A tyrosine on a helix near the N-terminus of Chlamydia pneumoniae protein CPn_0713 (CP_0033/CPj0713/CpB0740) marked the site studied here, where it met both chains of the starting antibody Fv. Every structure and effect described below came from computational prediction of the interface, and none was confirmed by experiment.

Target sequence: MLEKLIKNFATYMGITSTLELDADGAYVLPISEVVKVRAQQNADNEIVLSASLGALPPSADTAKLYLQMMIGNLFGRETGGSALGLDSEGNVVMVRRFSGDTTYDDFVRHVESFMNFSETWLSDLGLGKQ

Starting Fv: VH: QVQLQESGPGLVKPSETLSLTCTVSGFSDDSNRWHWVRQAPGKGLEWLGVIFLSRNTFYNTPFTSRLTISVDTSKNQFSLKLSSVTAADTAVYYCARGAPPYLDHWGQGTLVTVSS VL: EIVLTQSPDFQSVTPKEKVTITCRASQSIEDHLHWYQQKPDQSPKLLIKHADELESGIPSRFSGSGSGTDFTLTINSLEAEDAATYYCQQSYIRLTTFGQGTKLEIK

Predicted starting complex, target first:
């Protein structure tokens, strides 16, 4: 029941406005200034957190960065149980899945952990700099 | 088996900065919320603030101008600095771990006295 | 800010008696209320989470109830080691607060 979890989360964060769905059916959670964290529920009763970290610059050593991402995915320790990957446009994306039968407290733990790891990877990959 | 231990000077002069360190040992999981809570002698618990692994912080309203919480992951430590102290800042200071929303592990506490 | 008001501030109690402590929130906090025990010269210890969930290792004589604004901690056969100060804490918003405390002493 993602809608109820989102309402409780908005109250917790002190957000007075209603969080709305984006064009893809995800809530955008206003918890980071550098990473847009999205939450949606899939058909398998899972909550899916996602964040686009952006495209690698054309000058990047992409083979090295992809290797770093693959190593970070191994066993999930450097991603906090999340997965790094690429979307169909080549943007680096982080995704975390967990049961939709979650408690509110576990939902908050997942969201904040996901924010922490996504911000760390944004910085480690050299993305998001001005 | 998380264990927390506060350390720092027990005596601080008025107007100076109170500085404490919490050392974390044992197993530490992904819930990386590190809190400071204090208790003036004979008084109740007062939450000061929290720091996350991302180094984001959130402070109790009365302390926003004086309080800094920081973390040093290479030493498994997080720290508290409270500037411009007065006798009203005399208290036992606790560090604690919070898996949201509750504080499930606490240090032993350290008494800090603010006295001229 | 959410203010938590405990009652009573102090209670002198006899072993084996049932003891009830209350916590009242200044606004609804649903079930986001937690209870701690602090024995003399010790750090606080989590007893009950989410109003009624007993923490692992806590004796079953402790129980919690309530939701919204009114919450109760109950000790159903007081033992001497239960002499302590008890605090409630809300986590409904990130700016967490504690109640002022309820001190139990043995007669």
């Amino acid at each position: 029941m993602l809608e109820k979890l989102i309402k409780n989360f908005a109250t917790y964060m002190g957000i007075t406005s209603t969080l709305e769905l984006d064009a893809d059916g995800a809530y955008v959670l206003p918890i980071s200034e550098v990473v847009k964290v999205r939450a949606q529920q899939n058909a398998d009763n899972e909550i899916v957190l996602s964040a686009s970290l952006g495209a690698l610059p054309p000058s990047a050593d992409t083979a090295k960065l992809y290797l770093q991402m693959m190593i970070g995915n191994l066993f999930g320790r450097e991603t906090g149980g999340s997965a790094l990957g690429l979307d169909s446009e080549g943007n680096v994306v982080m995704v975390r899945r967990f049961s939709g039968d979650t408690t509110y407290d576990d939902f908050v733990r997942h969201v904040e952990s996901f924010m922490n790891f996504s911000e760390t990877w944004l910085s480690d990959l050299g993305l998001g700099k001005q | 088996q998380v264990q927390l231990q506060e350390s720092g000077p027990g005596l601080v002069k008025p107007s100076e900065t109170l500085s404490l360190t919490c050392t974390v040992s044992g197993f530490s999981d992904d819930s990386n919320r590190w809190h400071w809570v204090r208790q003036a002698p004979g008084k109740g618990l007062e939450w000061l603030g929290v720091i996350f692994l991302s180094r984001n912080t959130f402070y109790n309203t009365p302390f926003t101008s004086r309080l800094t919480i920081s973390v040093d992951t290479s030493k498994n430590q997080f720290s508290l600095k409270l500037s411009s102290v007065t006798a009203a800042d005399t208290a036992v200071y606790y560090c604690a771990r919070g898996a949201p929303p509750y504080l499930d592990h606490w240090g032993q506490g350290t008494l800090v006295t603010v006295s001229s | 800010e959410i203010v938590l008001t405990q009652s009573p501030d102090f209670q002198s109690v006899t072993p084996k008696e049932k003891v009830t402590i209350t916590c009242r929130a200044s606004q609804s906090i649903e079930d986001h209320l937690h209870w701690y025990q602090q024995k003399p010269d010790q750090s606080p210890k989590l007893l009950i989470k989410h109003a009624d969930e007993l923490e692992s290792g806590i004796p079953s004589r402790f129980s919690g109830s309530g939701s919204g604004t009114d919450f109760t901690l109950t000790i159903n056969s007081l033992e001497a080691e239960d002499a302590a100060t008890y605090y409630c804490q809300q986590s409904y918003i990130r700016l967490t607060t504690f109640g002022q405390g309820t001190k139990l002493e043995i007669k």

Binder residues are labelled HC (heavy chain) or LC (light chain), and all other residues belong to the target, including that tyrosine, Y12. Numbering is sequential along each chain and follows no antibody scheme. Each trial was compared with the baseline, the best design up to that point.

## Trial 1: HC S31G, HC L53P and LC I93T

HC S31 in CDR-H1 had no lasting target contact, HC L53 in CDR-H2 grazed N116, and LC I93 in CDR-L3 brushed T11 and Y12. Mutating them to glycine, proline and threonine had a negative predicted effect. The model could no longer place the Fv reliably, and the loss could not be assigned to any one mutation.

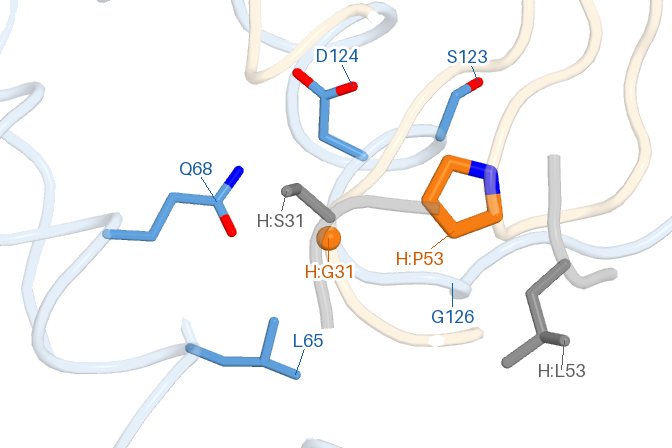
HC L53P and HC S31G near target L65, Q68, S123, D124 and G126, with the old binder overlaid on the new pose, old side chains gray, new ones orange and target residues blue. In every panel, a dashed line is a polar contact in that particular model; only those that persist from model to model count as bonds in the text.

## Trial 2: HC F52L

The ring of HC F52 in CDR-H2 rested against target E112. With leucine there, the Fv was less likely to bind, by the model. No dependable pose emerged, so leucine may have been a poor fit for the space beside E112.

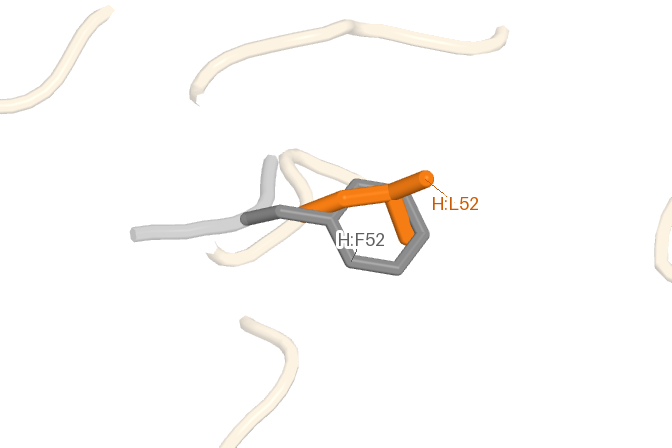
HC F52L, with the old binder overlaid on the new pose and no target residue close enough to draw.

## Trial 3: LC R94V

LC R94 in CDR-L3 made a backbone-to-backbone hydrogen bond with target Y12 and lay against Y12 and M13. The predicted effect of valine was probably negative. The pose became uncertain, perhaps because this baseline relied on the long arginine side chain for packing.

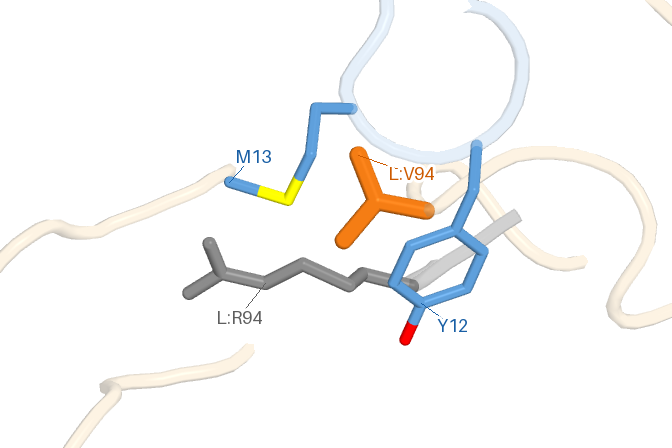
LC R94V beside target Y12 and M13.

## Trial 4: HC R33H

HC R33 in CDR-H1 hydrogen-bonded to target Y12 and lay against E112, forming a salt bridge. Histidine left the prediction about the same and was not kept. It touched both residues and hydrogen-bonded to E112, while HC D30 reached S113 and HC N32 bonded to E112. These additions may have offset the loss of the salt bridge and of HC P101 packing against D105.

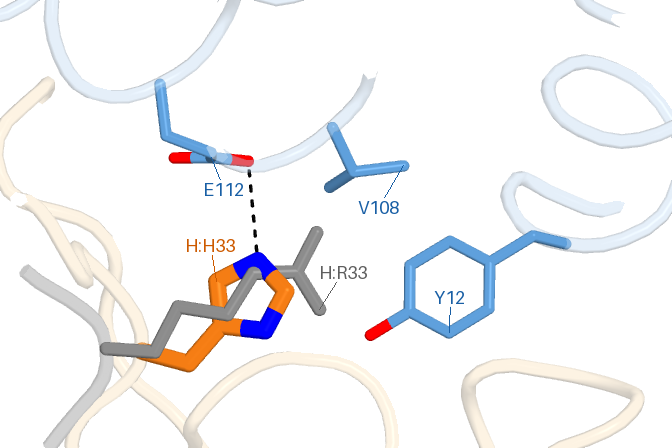
HC R33H with target Y12, V108 and E112, the old binder overlaid on the new pose.

## Trial 5: LC E30Q

LC E30 in CDR-L1 only skimmed target N8. Changing its acid to an amide was neutral in the model, and the baseline stood. The glutamine hydrogen-bonded to N8, HC D29 and HC S31 gained polar contacts with R109, and HC F52 met N116. The added contacts did not explain the flat result.

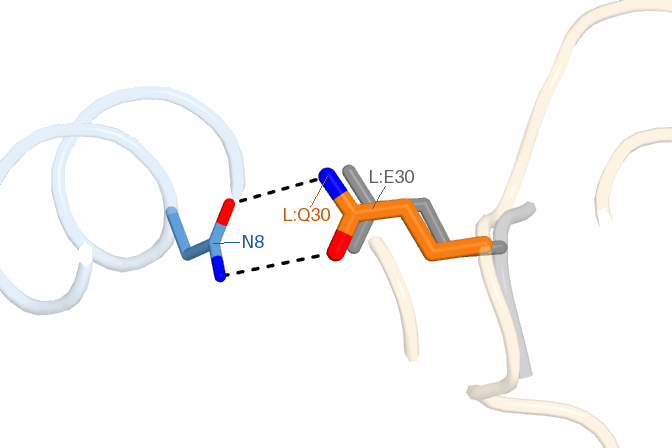
LC E30Q beside target N8.

## Trial 6: HC P100W

HC P100 in CDR-H3 sat against target R109 and hydrogen-bonded to it through the backbone. Tryptophan brought a predicted loss. The model found no convincing pose, possibly because the indole was too bulky or the loop needed the rigidity of proline.

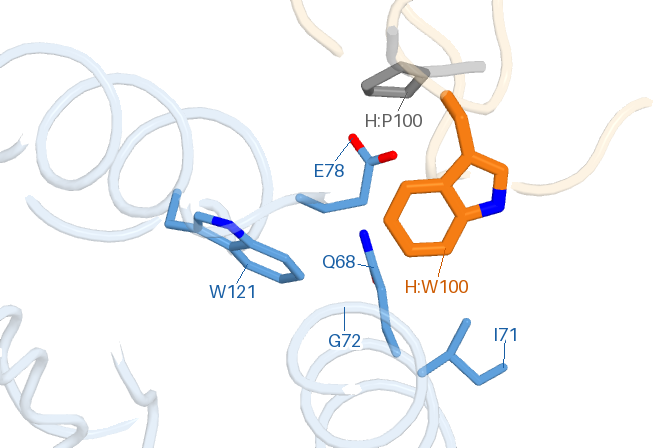
HC P100W with target Q68, I71, G72, E78 and W121, the old binder overlaid on the new pose.

## Trial 7: HC S54L

HC S54 in CDR-H2 touched target N116 and formed a hydrogen bond with it. Leucine made little predicted difference and was set aside. In a shifted pose it had no stable partner and HC P101 lost its packing against D105, but HC L53 settled against E112, S113 and N116, which may have compensated.

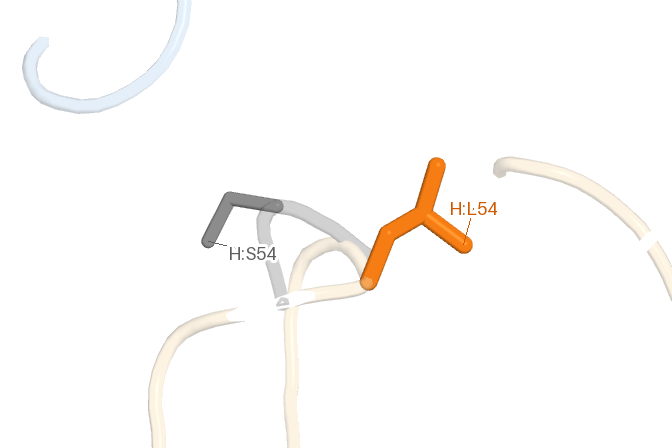
HC S54L, with the old binder overlaid on the new pose and no target residue near enough to show.

## Trial 8: HC F52I

HC F52, still resting on target E112, was mutated to isoleucine. The predicted effect was positive, and this design became the baseline. Isoleucine kept the E112 contact, HC L53 packed against N116 and F117, and HC N56 hydrogen-bonded to N116. Since the equally sized leucine had brought a loss, shape was the likely cause: branching next to the backbone may have seated the loop better.

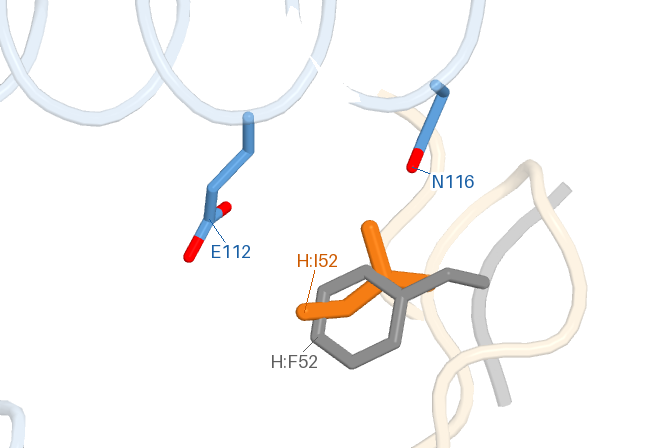
HC F52I with target E112 and N116.

## Trial 9: HC L53P, HC P101F and LC I93T

HC L53 lay against target N116 and F117, HC P101 in CDR-H3 just reached D105, and LC I93 brushed T11 and Y12. Proline, phenylalanine and threonine at these positions gave a predicted gain, and all three were carried forward.

The pose shifted. HC F101 nestled among Y12, Y104, D105 and V108, HC P53 met E112, and LC T93 remained peripheral. HC S54 reached M115, HC P100 reached D105, and the HC A99 backbone bonded to R109, while HC I52 lost its E112 packing and HC N56 its bond to N116. Covering a largely hydrophobic patch with a ring was a plausible reason, but no mutation was tested alone. Two had also appeared in trial 1, which suggested that context mattered.

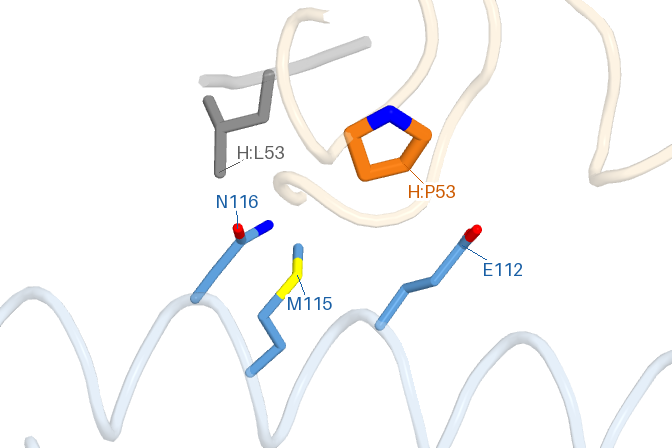
HC L53P with target E112, M115 and N116, the old binder overlaid on the new pose.

## Trial 10: HC R33H

In this baseline HC R33 touched and hydrogen-bonded to target Y12 and held its salt bridge with E112. Histidine made the Fv more likely to bind, by the model, and was kept. It lay against E112 and hydrogen-bonded to it. HC S31 also bonded to E112, HC Y102 bonded to R109, and HC S54 touched target I31. The same mutation had been neutral in trial 4, so the compact ring may have suited the shifted pose better.

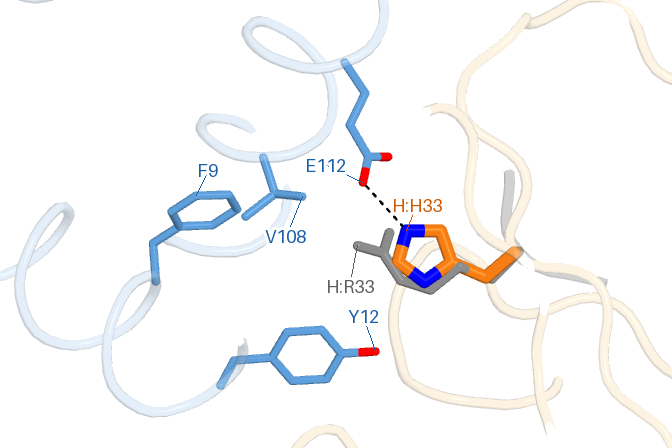
HC R33H among target F9, Y12, V108 and E112.

## Trial 11: LC S91W

LC S91 in CDR-L3 made only glancing contact with target Y12. Tryptophan caused a large predicted loss. It packed against Y12, and HC H33 and HC S54 gained hydrogen bonds, but HC S31 lost its bond to E112, HC P100 its packing with V108, and LC Y92 its packing with T11. The large ring probably crowded the interface and disturbed both chains.

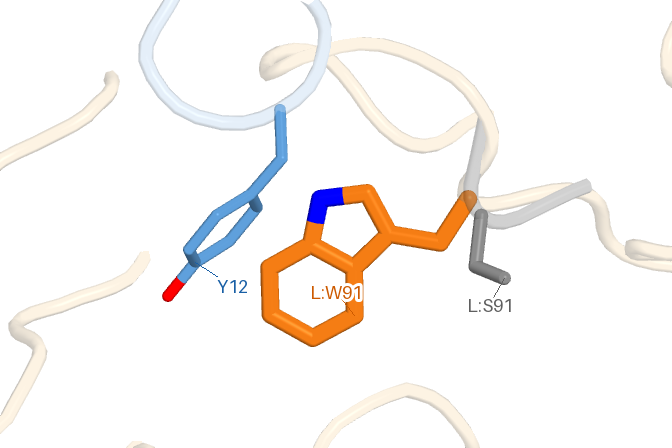
LC S91W beside target Y12.

## Trial 12: LC R94V

LC R94 retained its backbone bond to target Y12 and its packing against Y12 and M13, and also bonded to the M13 backbone. Valine gave a slight predicted gain and joined the baseline. The backbone bond and packing with Y12 survived, and HC H33 gained a hydrogen bond to Y12. Given the probable loss in trial 3, the intervening mutations may have made arginine dispensable.

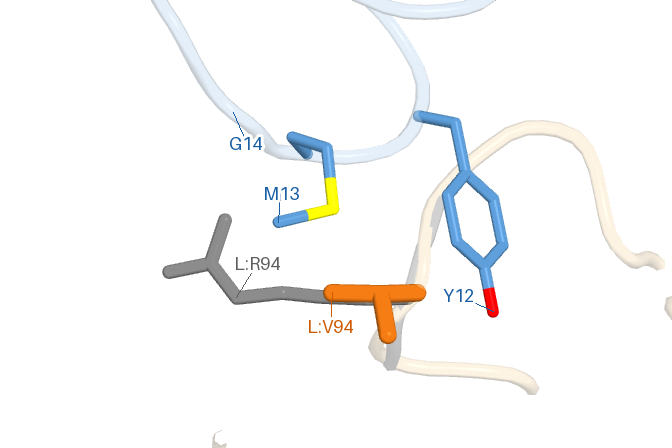
LC R94V with target Y12, M13 and G14.

## Trial 13: LC S91I

LC S91, still at the edge of target Y12, was mutated to isoleucine. The prediction was essentially unchanged, so serine stayed. Isoleucine packed against Y12, suggesting that there was room for a medium side chain, though little to gain from it.

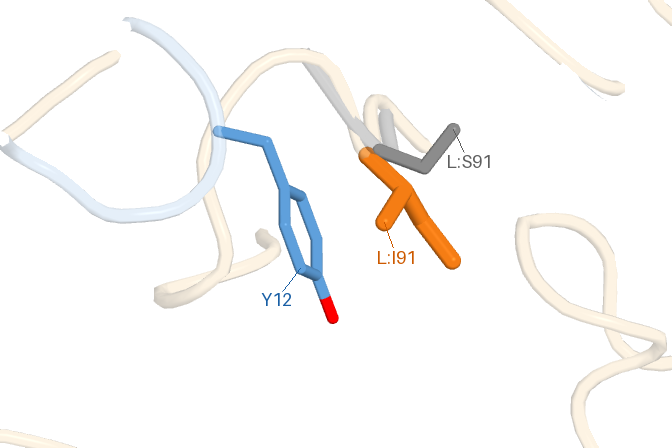
LC S91I beside target Y12.

## Trial 14: HC H33Y, LC E30L and LC H32Y

HC H33 touched and hydrogen-bonded to both target Y12 and E112. In CDR-L1, LC E30 skimmed K4 and N8, and LC H32 leaned on Y104. With tyrosine, leucine and tyrosine in their places, the predicted effect was strongly negative. No reliable pose remained. A larger ring may have disrupted the link between Y12 and E112, although either LC mutation could have contributed.

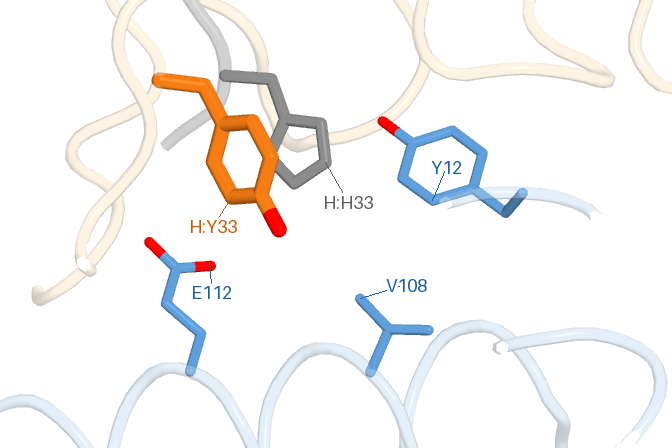
HC H33Y with target Y12, V108 and E112.

## Trial 15: HC F101M

HC F101 occupied the patch formed by target Y12, Y104, D105 and V108. Methionine produced neither a clear predicted gain nor a loss, and phenylalanine was retained. It reached the same residues, while HC D30 added packing with N116 and LC H50 with D105. Hydrophobic bulk therefore seemed sufficient here, even without a ring.

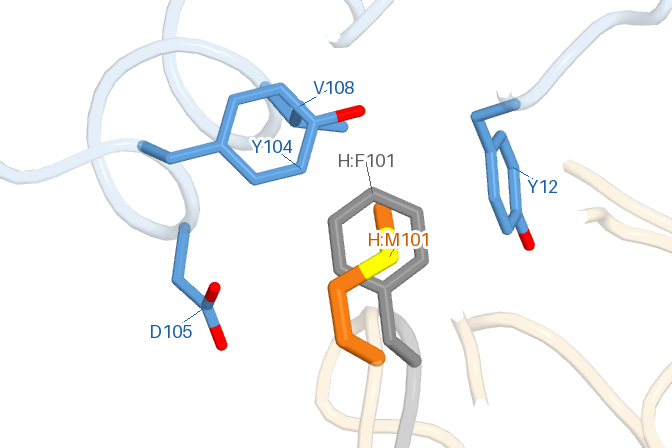
HC F101M among target Y12, Y104, D105 and V108.

## The best design and what the target favored

The design from trial 12 was the best overall and was far more likely to bind than the start, by the model. It carried HC R33H, HC F52I, HC L53P, HC P101F, LC I93T and LC R94V, and its interface was predicted with confidence.

Final Fv: VH: QVQLQESGPGLVKPSETLSLTCTVSGFSDDSNHWHWVRQAPGKGLEWLGVIIPSRNTFYNTPFTSRLTISVDTSKNQFSLKLSSVTAADTAVYYCARGAPFYLDHWGQGTLVTVSS VL: EIVLTQSPDFQSVTPKEKVTITCRASQSIEDHLHWYQQKPDQSPKLLIKHADELESGIPSRFSGSGSGTDFTLTINSLEAEDAATYYCQQSYTVLTTFGQGTKLEIK

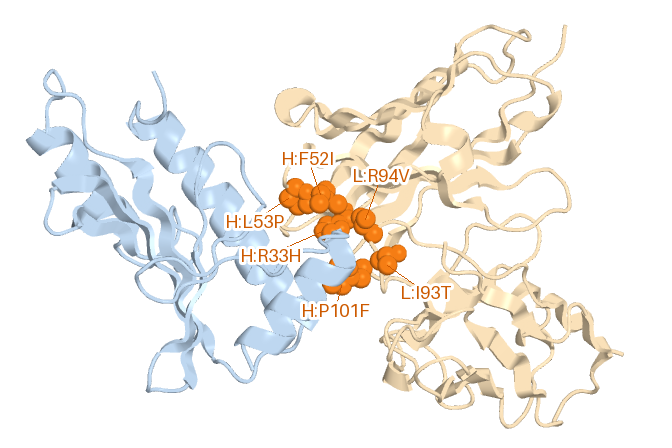
The whole final complex, with the target pale blue, the binder pale orange and side chains that differ from the start as orange spheres.

The predictions favored surrounding target Y12 from both chains. That meant phenylalanine or methionine at HC 101, a histidine at HC 33 hydrogen-bonding to Y12 and E112, and a backbone bond from LC 94, where valine sufficed in the later pose. Target R109 was held by the HC A99 backbone, HC P100 and HC Y102. At HC 52, which ended up against M13, the model preferred beta-branched isoleucine. LC H32, LC H50 and LC Y92 supplied further contacts with Y104, D105 and T11, respectively.

The predictions argued against tryptophan at HC 100 or LC 91, leucine at HC 52, and the combination of HC H33Y, LC E30L and LC H32Y. Extra contacts at LC 30 or LC 91 brought no predicted benefit. Mutations that were neutral or doubtful in one pose were worth retesting after it shifted.